# Fitting a nanobody to a bacterial cupin

A threonine on a surface loop sat at the heart of this binding site, with three of the starting nanobody's leucines gathered around it. It belonged to the target, a bacterial mannose-6-phosphate isomerase of the cupin superfamily, possibly represented here by a single domain.

Target sequence: MIHRATELETFAKEMFGGPGDVHFTKIVPAEGLAGKGRLFNIGLLKPGCAVGMHGHKGEMEIYYILEGHGLYNDNGTETPVGPGDVTVCPDGESHGLLNTGDTDLKMVALILFAQ

Starting nanobody: EVQLVESGGGLVQPGGSLRLSCAASGRTLSALLMAWYRQAPGKGRELVAGILRSGITFYADSVKGRFTISRDNAKNTLYLQMNSLRPEDTAVYYCAALVPNLRRSRPGRVPYDLYWGQGTLVTVSS

Modelled complex:
Amino acid sequence: MIHRATELETFAKEMFGGPGDVHFTKIVPAEGLAGKGRLFNIGLLKPGCAVGMHGHKGEMEIYYILEGHGLYNDNGTETPVGPGDVTVCPDGESHGLLNTGDTDLKMVALILFAQ
Amino acid sequence: EVQLVESGGGLVQPGGSLRLSCAASGRTLSALLMAWYRQAPGKGRELVAGILRSGITFYADSVKGRFTISRDNAKNTLYLQMNSLRPEDTAVYYCAALVPNLRRSRPGRVPYDLYWGQGTLVTVSS
Repeated sequence: MIHRATELETFAKEMFGGPGDVHFTKIVPAEGLAGKGRLFNIGLLKPGCAVGMHGHKGEMEIYYILEGHGLYNDNGTETPVGPGDVTVCPDGESHGLLNTGDTDLKMVALILFAQ
Repeated sequence: EVQLVESGGGLVQPGGSLRLSCAASGRTLSALLMAWYRQAPGKGRELVAGILRSGITFYADSVKGRFTISRDNAKNTLYLQMNSLRPEDTAVYYCAALVPNLRRSRPGRVPYDLYWGQGTLVTVSS
């Protein structure tokens, strides 16, 4: 099975009280993740937009930064991130991501169930 | 080296106003972000407001419409005007700056460093 780039579902959403919207592209929808996860998306944040602080329970989340520059909030600690960086929010922890650059921040987001 | 010094904190009654200042020294004109964060007792540090190099401003939902961030590049100073203060605004307020590290830059990659001030206490209490 092939999911063609021109047919991927896209949507925009305000995320967890963060500024602006995040524009998502579903890489593989949740039903296609074999019961192992619930989210495999590209996220696009315009300058000043954010995924607000949020926690995970029974699951973990990975961001893989493809383009742009941001601040990643790791349980209250702000850390600069850029292209090629990978963030991991384990089960029971909290994180957020802010685009601090002059260009779009693009990342891959993956949520896997803890078990 | 970048240094940030906050001032203007104090005790104020609910509904009152304060203006915070952050005097910056060093290379802050090149900063991608200047921002105010706050930390209430027993809580993590949270973003309050930011201003990007482009002039775009953004605010946490909890302060939108009450707080205004601004900068004066001639004075190298960041401001936070806080109106209609509430007891839940009680916190230590920190100035932050995200500044390029030109000594560690490579073709295709410019790293950034995040600098923090020492904080100024704001107490909102009857």

All structures and outcomes came from computer prediction, with nothing measured at the bench. Residues are numbered sequentially along each chain, without an antibody scheme.

The threonine was T100. Near it, the target offered a nonpolar patch of L71, P80 and L98, bordered by the acidic E78, D85 and D102. A script chose the mutations, and each trial was built on and compared with the baseline, the best design so far.

## Trial 1: Positions 33, 52 and 58

L33->Y and L52->H changed two binder leucines resting on target T100, while F58->A removed a ring lying against target P19, G48 and L98. Predicted affinity fell sharply. The variant could not be placed reliably, so its contacts offered no explanation, though losing nonpolar surface in CDR2 may have mattered.

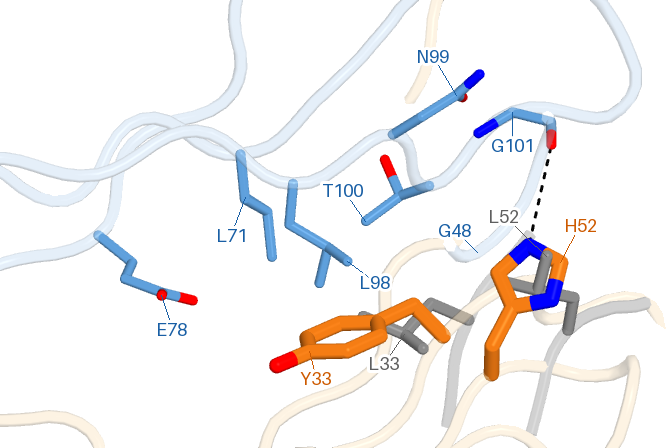
L52->H and L33->Y near target L71, L98 and T100, with old side chains in gray, new ones in orange and target residues in blue. Throughout, dashed lines are the polar contacts of just the one model drawn; the text counts only contacts that most of the models share.

## Trial 2: Positions 33, 109 and 110

The mutations were L33->H, beside target T100; V110->D, at the edge of target H69; and R109->W. The arginine had formed a salt bridge with target D85 and a hydrogen bond to the P83 backbone. The calculation strongly disfavored the set. No dependable pose emerged, but tryptophan could not have preserved the salt bridge.

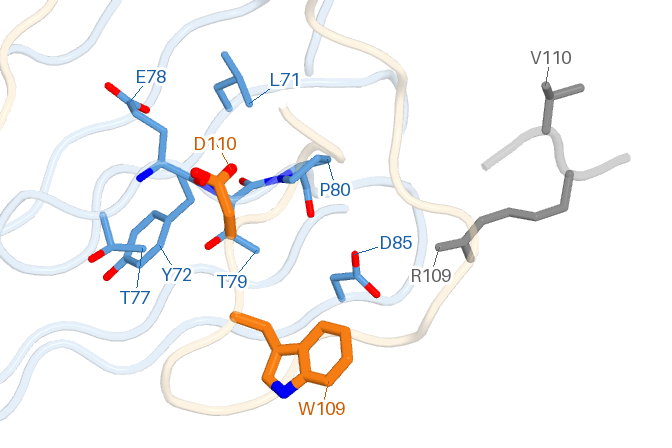
V110->D and R109->W, overlaid on the baseline pose, with target E78, P80 and D85.

## Trial 3: Positions 33, 52 and 53

L33->I and L52->I reshaped two leucines on target T100, and R53->H replaced the salt bridge partner of target D102. The variant came out far behind in the prediction. Its placement was uncertain; one possible cause was that histidine, shorter and mostly neutral, substitutes poorly for arginine.

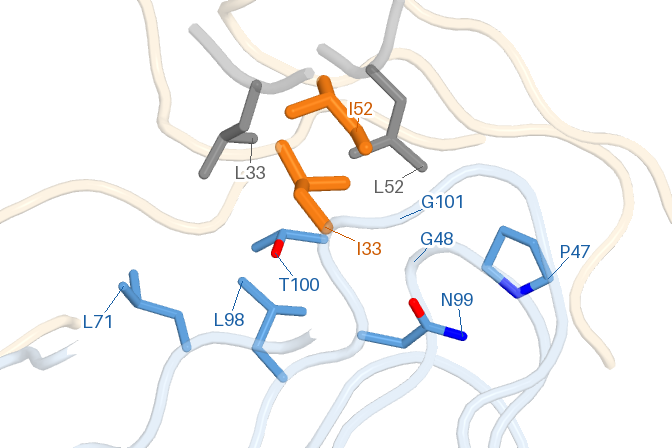
L52->I and L33->I beside target P47, L71 and T100.

## Trial 4: Positions 32, 52 and 56

L52->K put a charge where leucine had met target P47 and T100. With it came L32->F and I56->R, at residues that had grazed the target's T100 loop and P47, respectively. Predicted affinity dropped steeply, leaving no trustworthy complex. Burying lysine in a largely nonpolar contact may have been costly.

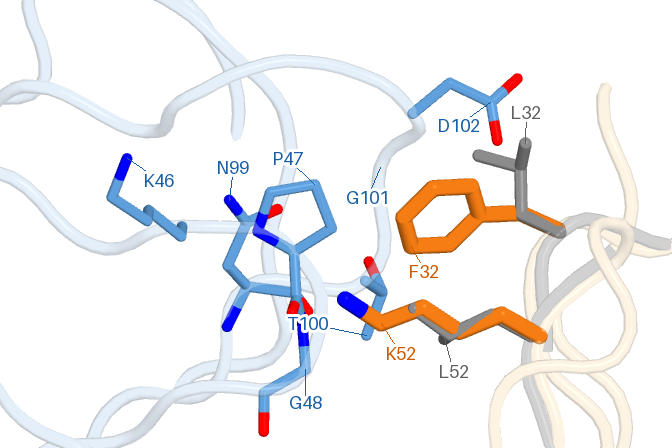
L52->K and L32->F, superimposed on the baseline pose, near target K46, P47 and T100.

## Trial 5: Positions 54 and 114

S54->D altered a serine just within reach of target D102, and L114->P replaced a leucine against target L71 and E78. The pair was heavily disfavored by the calculation. Without a reliable pose, charge repulsion and a proline-distorted backbone both remained plausible causes.

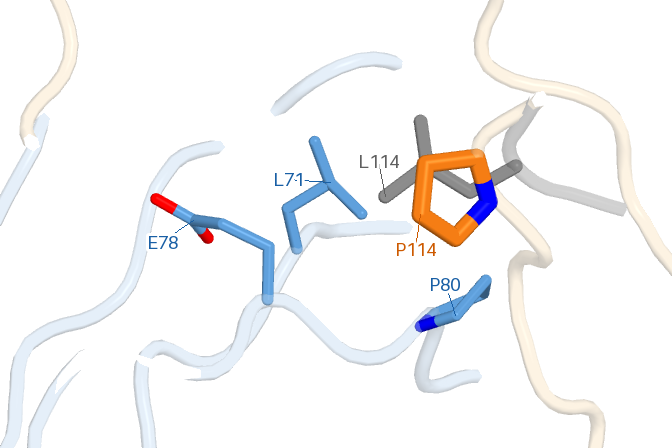
L114->P, laid onto the baseline pose, with target L71, E78 and P80.

## Trial 6: Positions 58, 98 and 114

F58->M changed the ring by target P19, while L98->H and L114->S made polar residues of two binder leucines covering target L71. Predicted affinity fell a long way. The binding geometry was unresolved, but stripping hydrophobic cover from that patch probably contributed.

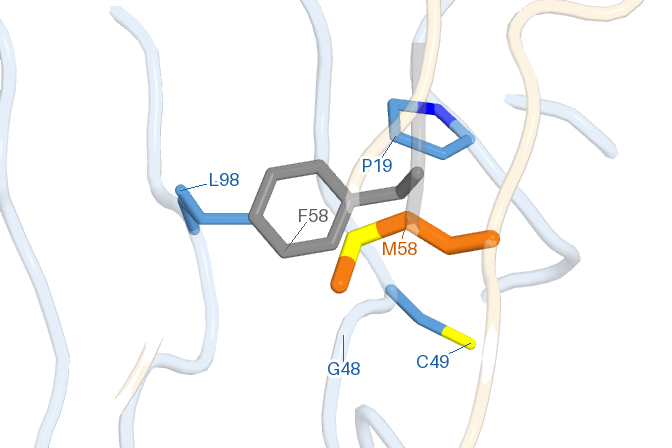
F58->M among target P19, G48 and L98.

## Trial 7: Positions 52, 112 and 114

L52->I, Y112->F and L114->I modified residues touching target T100, H69 and L71, respectively. This design finished far behind in the prediction, with no convincing pose to explain why. Even chemically mild substitutions could evidently be disruptive together.

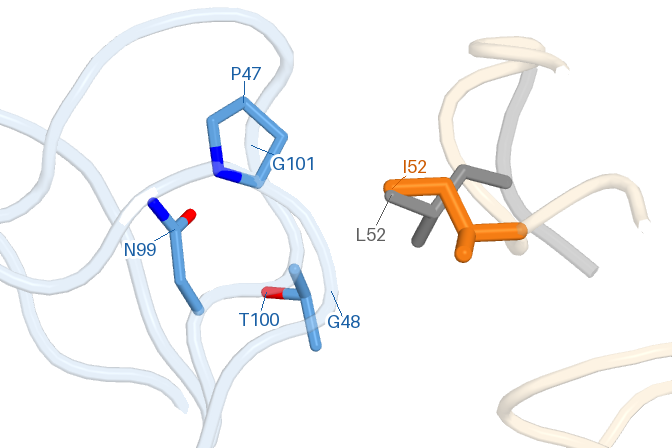
L52->I next to target P47, G48 and T100.

## Trial 8: Positions 32 and 33

In CDR1, L32->Q replaced a leucine that skimmed target T100, G101 and D102, and L33->F enlarged one seated on T100. Predicted affinity rose, and both mutations entered the baseline.

Q32 hydrogen-bonded to target D102, while F33 spanned target L71, L98 and T100. Elsewhere, binder V110 gained a backbone hydrogen bond to target H69, and binder D61 no longer sat close to the like-charged target E14. Broader nonpolar coverage and the new bonds likely helped, though neither mutation was tested alone.

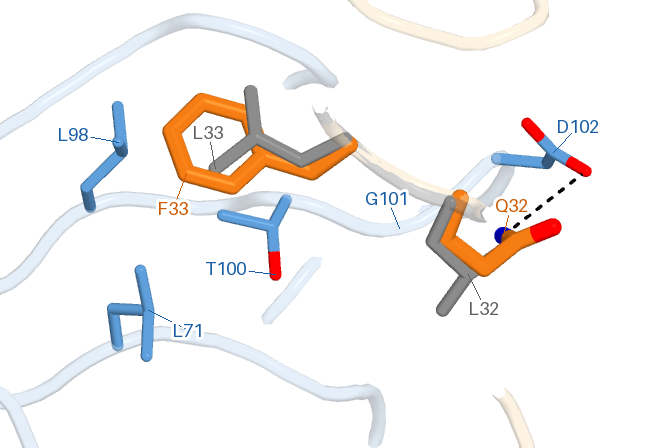
L33->F and L32->Q with target L71, L98, T100 and D102.

## Trial 9: Position 108

G108->F added a ring to a CDR3 glycine that only brushed target P83. Predicted affinity held about level, and the baseline kept its glycine. The phenylalanine engaged P83 just as faintly, suggesting that its bulk had little to settle against.

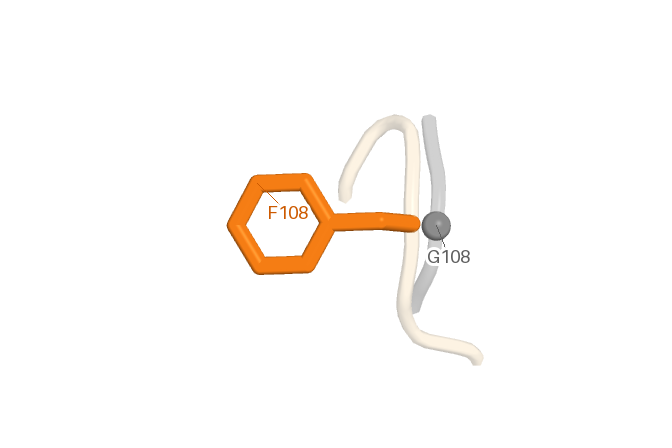
G108->F, with no target residue near enough to draw.

## Trial 10: Positions 100, 110 and 111

Binder mutations P100->E and P111->V replaced prolines with no steady target contact, and V110->I enlarged the valine whose backbone bonded to target H69. The trio came out ahead in the prediction and was carried forward. I110 kept that bond and also nestled against H69. This packing may explain the gain, but removing the prolines could also have relaxed CDR3.

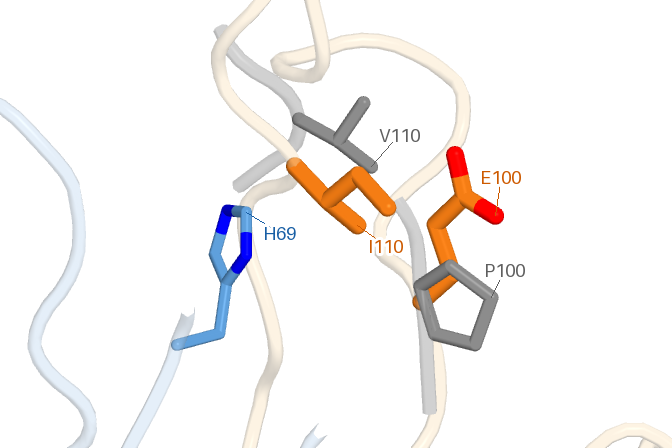
V110->I and P100->E, shown with target H69.

## Trial 11: Positions 109 and 114

R109->F replaced the arginine that lay on target G82 and paired with D85; L114->V shortened a leucine against target E78. The calculation disfavored the result. F109 hardly reached target P83, and V114 shifted to target P80. The lost salt bridge probably outweighed a new hydrogen bond from binder S54 to target D102.

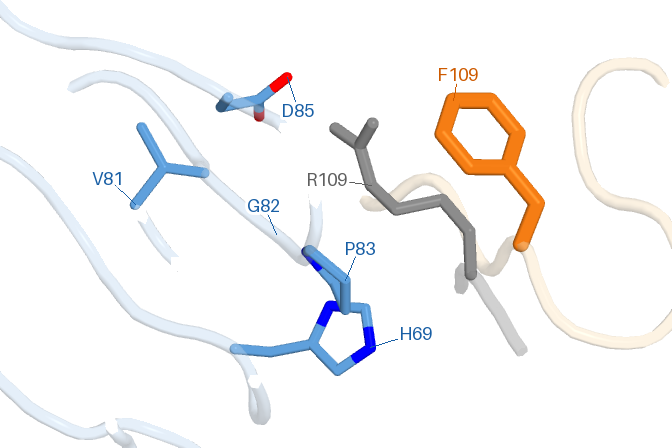
R109->F near target G82, P83 and D85.

## Trial 12: Position 108

G108->E placed an acid at the glycine bordering target P83. The prediction was essentially unchanged, so the baseline stood. Glutamate made no lasting target contact, consistent with a position on the fringe of the interface.

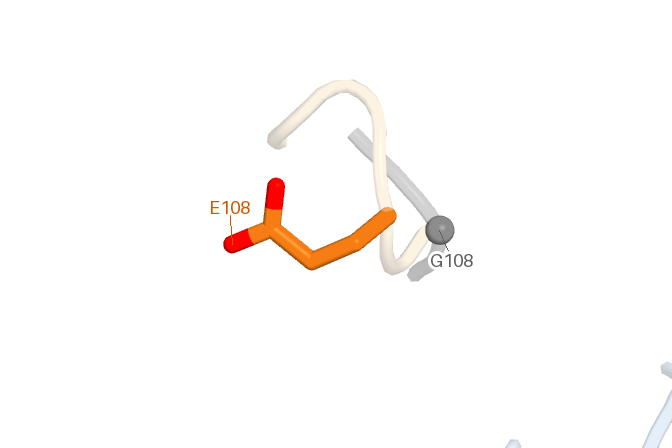
G108->E, with no target residue within drawing range.

## Trial 13: Position 112

Y112->K exchanged a tyrosine leaning on target H69 and P80 for a flexible, charged chain. Predicted affinity fell. Lysine made only glancing contact with either residue, and binder Q32 lost its hydrogen bonds to the target's T100 loop. As a lone mutation, it suggested that the broad ring helped seat the nanobody.

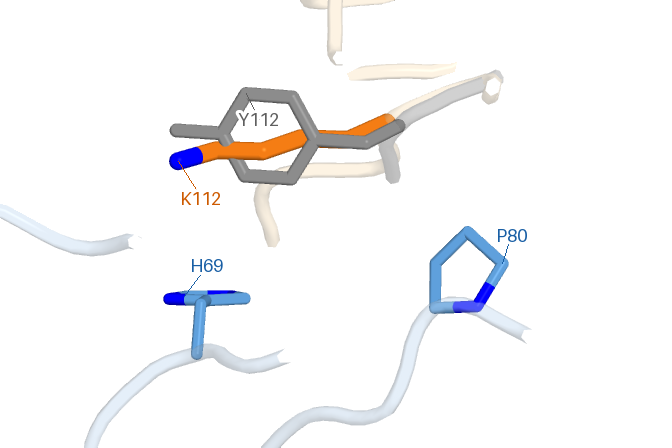
Y112->K beside target H69 and P80.

## Trial 14: Positions 108, 109 and 110

G108->K, R109->Y and I110->L rewrote the stretch facing target P83, D85 and H69. The variant trailed the baseline in the prediction. Y109 rested on target P83 and hydrogen-bonded to D85, L110 lost the backbone bond to target H69, and K108 found no steady partner. A neutral hydrogen bond may have been a poor trade for the salt bridge, although the looser hold on H69 could matter as much.

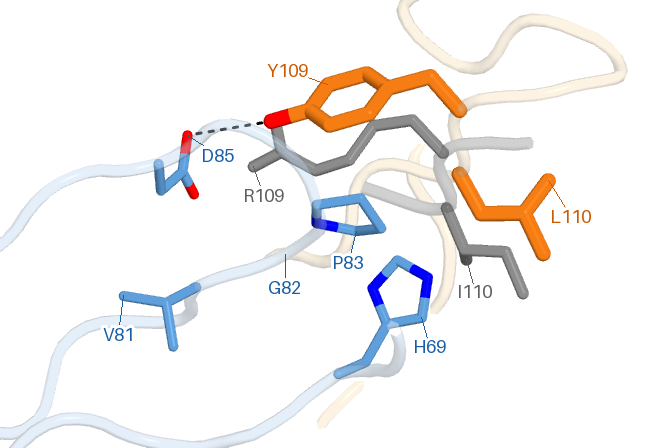
R109->Y and I110->L with target H69, P83 and D85.

## Trial 15: Position 58

F58->L trimmed the CDR2 side chain lying across target P19, G48 and L98. The calculation favored it, making this the new baseline.

Leucine touched those residues only lightly, so its own contacts did not explain the gain. A smaller side chain may have let its neighbors settle differently: binder L52 now reached target G48, and Q32 traded its bonds to target D102 and the T100 backbone for packing and a new hydrogen bond on T100.

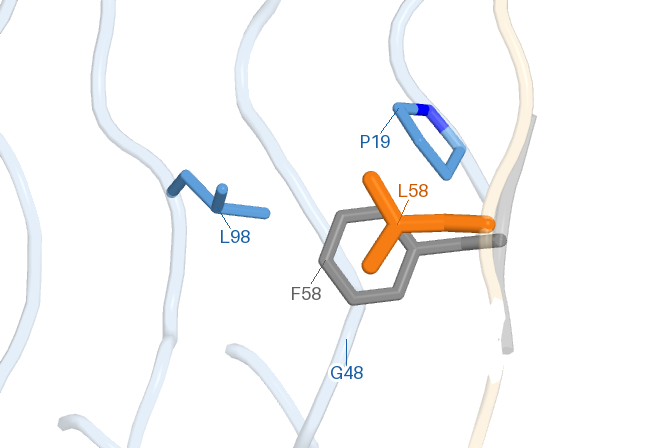
F58->L alongside target P19, G48 and L98.

## Trial 16: Positions 52 and 54

L52->I altered the leucine on target P47, G48 and T100, and S54->G removed a side chain grazing target D102. Predicted affinity stayed about the same, and neither was kept. I52 gave up target G48 for G101 and D102, while binder Y37 lost a hydrogen bond to target E78. Gains and losses apparently balanced, so isoleucine was tolerable in this setting.

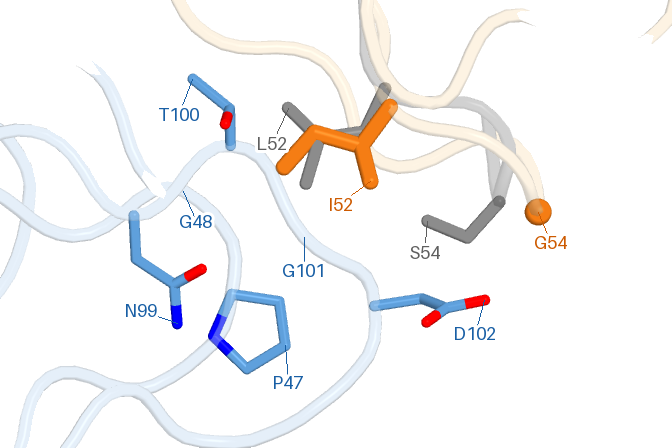
L52->I and S54->G near target P47, T100, G101 and D102.

## Trial 17: Positions 33 and 53

F33->S removed the ring spanning target L71, L98 and T100, and R53->Y replaced the arginine paired with target D102. Predicted affinity plunged. No reliable arrangement remained, plausibly because a central nonpolar contact and a salt bridge disappeared together.

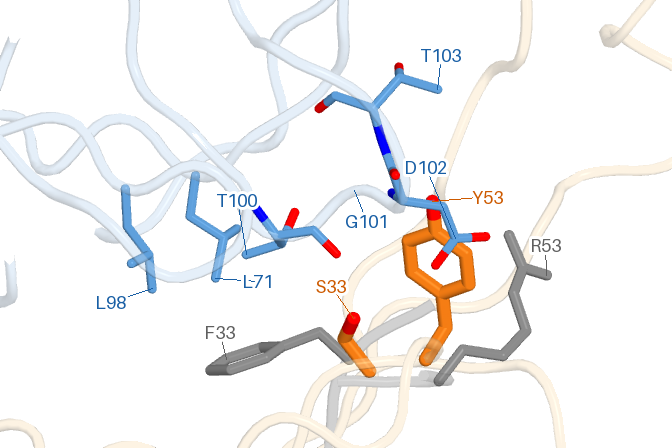
F33->S and R53->Y, overlaid on the baseline pose, with target L71, T100 and D102.

## Trial 18: Positions 32, 52 and 109

Q32->L replaced a hydrogen bond partner of target T100, L52->V shortened the leucine on target P47, G48 and T100, and R109->T removed the arginine at target P83 and D85. The combination came out behind in the prediction. L32 still packed against the target but without the hydrogen bond, V52 retained only target T100, and T109 had no stable contact. Any of these losses could have contributed.

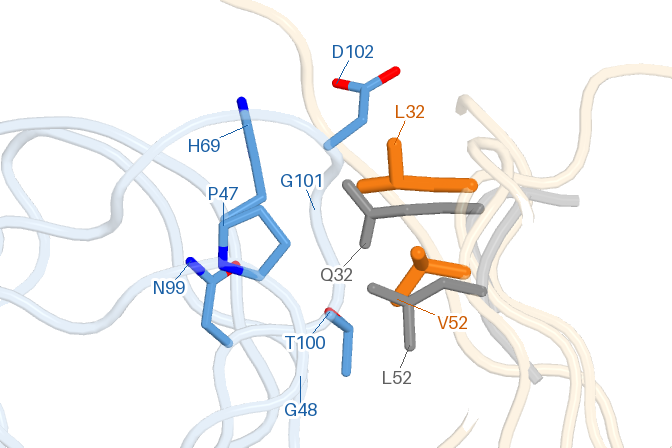
L52->V and Q32->L beside target P47, H69, T100 and G101.

## What this target wants from a binder

The best design came from trial 15 and stood far ahead of the start in the prediction. It carried L32->Q, L33->F, F58->L, P100->E, V110->I and P111->V, and its interface was modelled with confidence.

Final nanobody: EVQLVESGGGLVQPGGSLRLSCAASGRTLSAQFMAWYRQAPGKGRELVAGILRSGITLYADSVKGRFTISRDNAKNTLYLQMNSLRPEDTAVYYCAALVENLRRSRPGRIVYDLYWGQGTLVTVSS

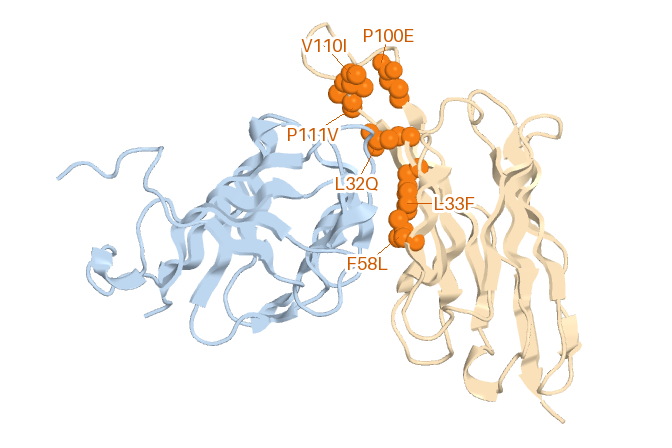
The whole final complex, with the target in pale blue, the binder in pale orange and side chains that differ from the start as orange spheres.

The predictions favored a hydrophobic center, with binder F33, L52 and L98 surrounding target T100, and L114 helping to cover target L71 and P80. Phenylalanine at 33 succeeded alongside a hydrogen-bonding glutamine at 32. Tyrosine, histidine, isoleucine and serine at 33 all appeared in heavily disfavored designs, always with other mutations.

Around that center, the favored designs met the target's acids with binder R53 at D102, R109 at D85, and the framework aromatics Y37 and W116 at E78. Single mutations supported leucine over phenylalanine at binder position 58 and tyrosine over lysine at 112. Isoleucine at 110 appeared to suit target H69, while phenylalanine or glutamate at 108 made little difference.

The calculations argued against giving up either arginine, or putting polar residues or proline into the hydrophobic contacts. Most of that evidence came from combined mutations, so it supports the overall pattern more firmly than any one substitution.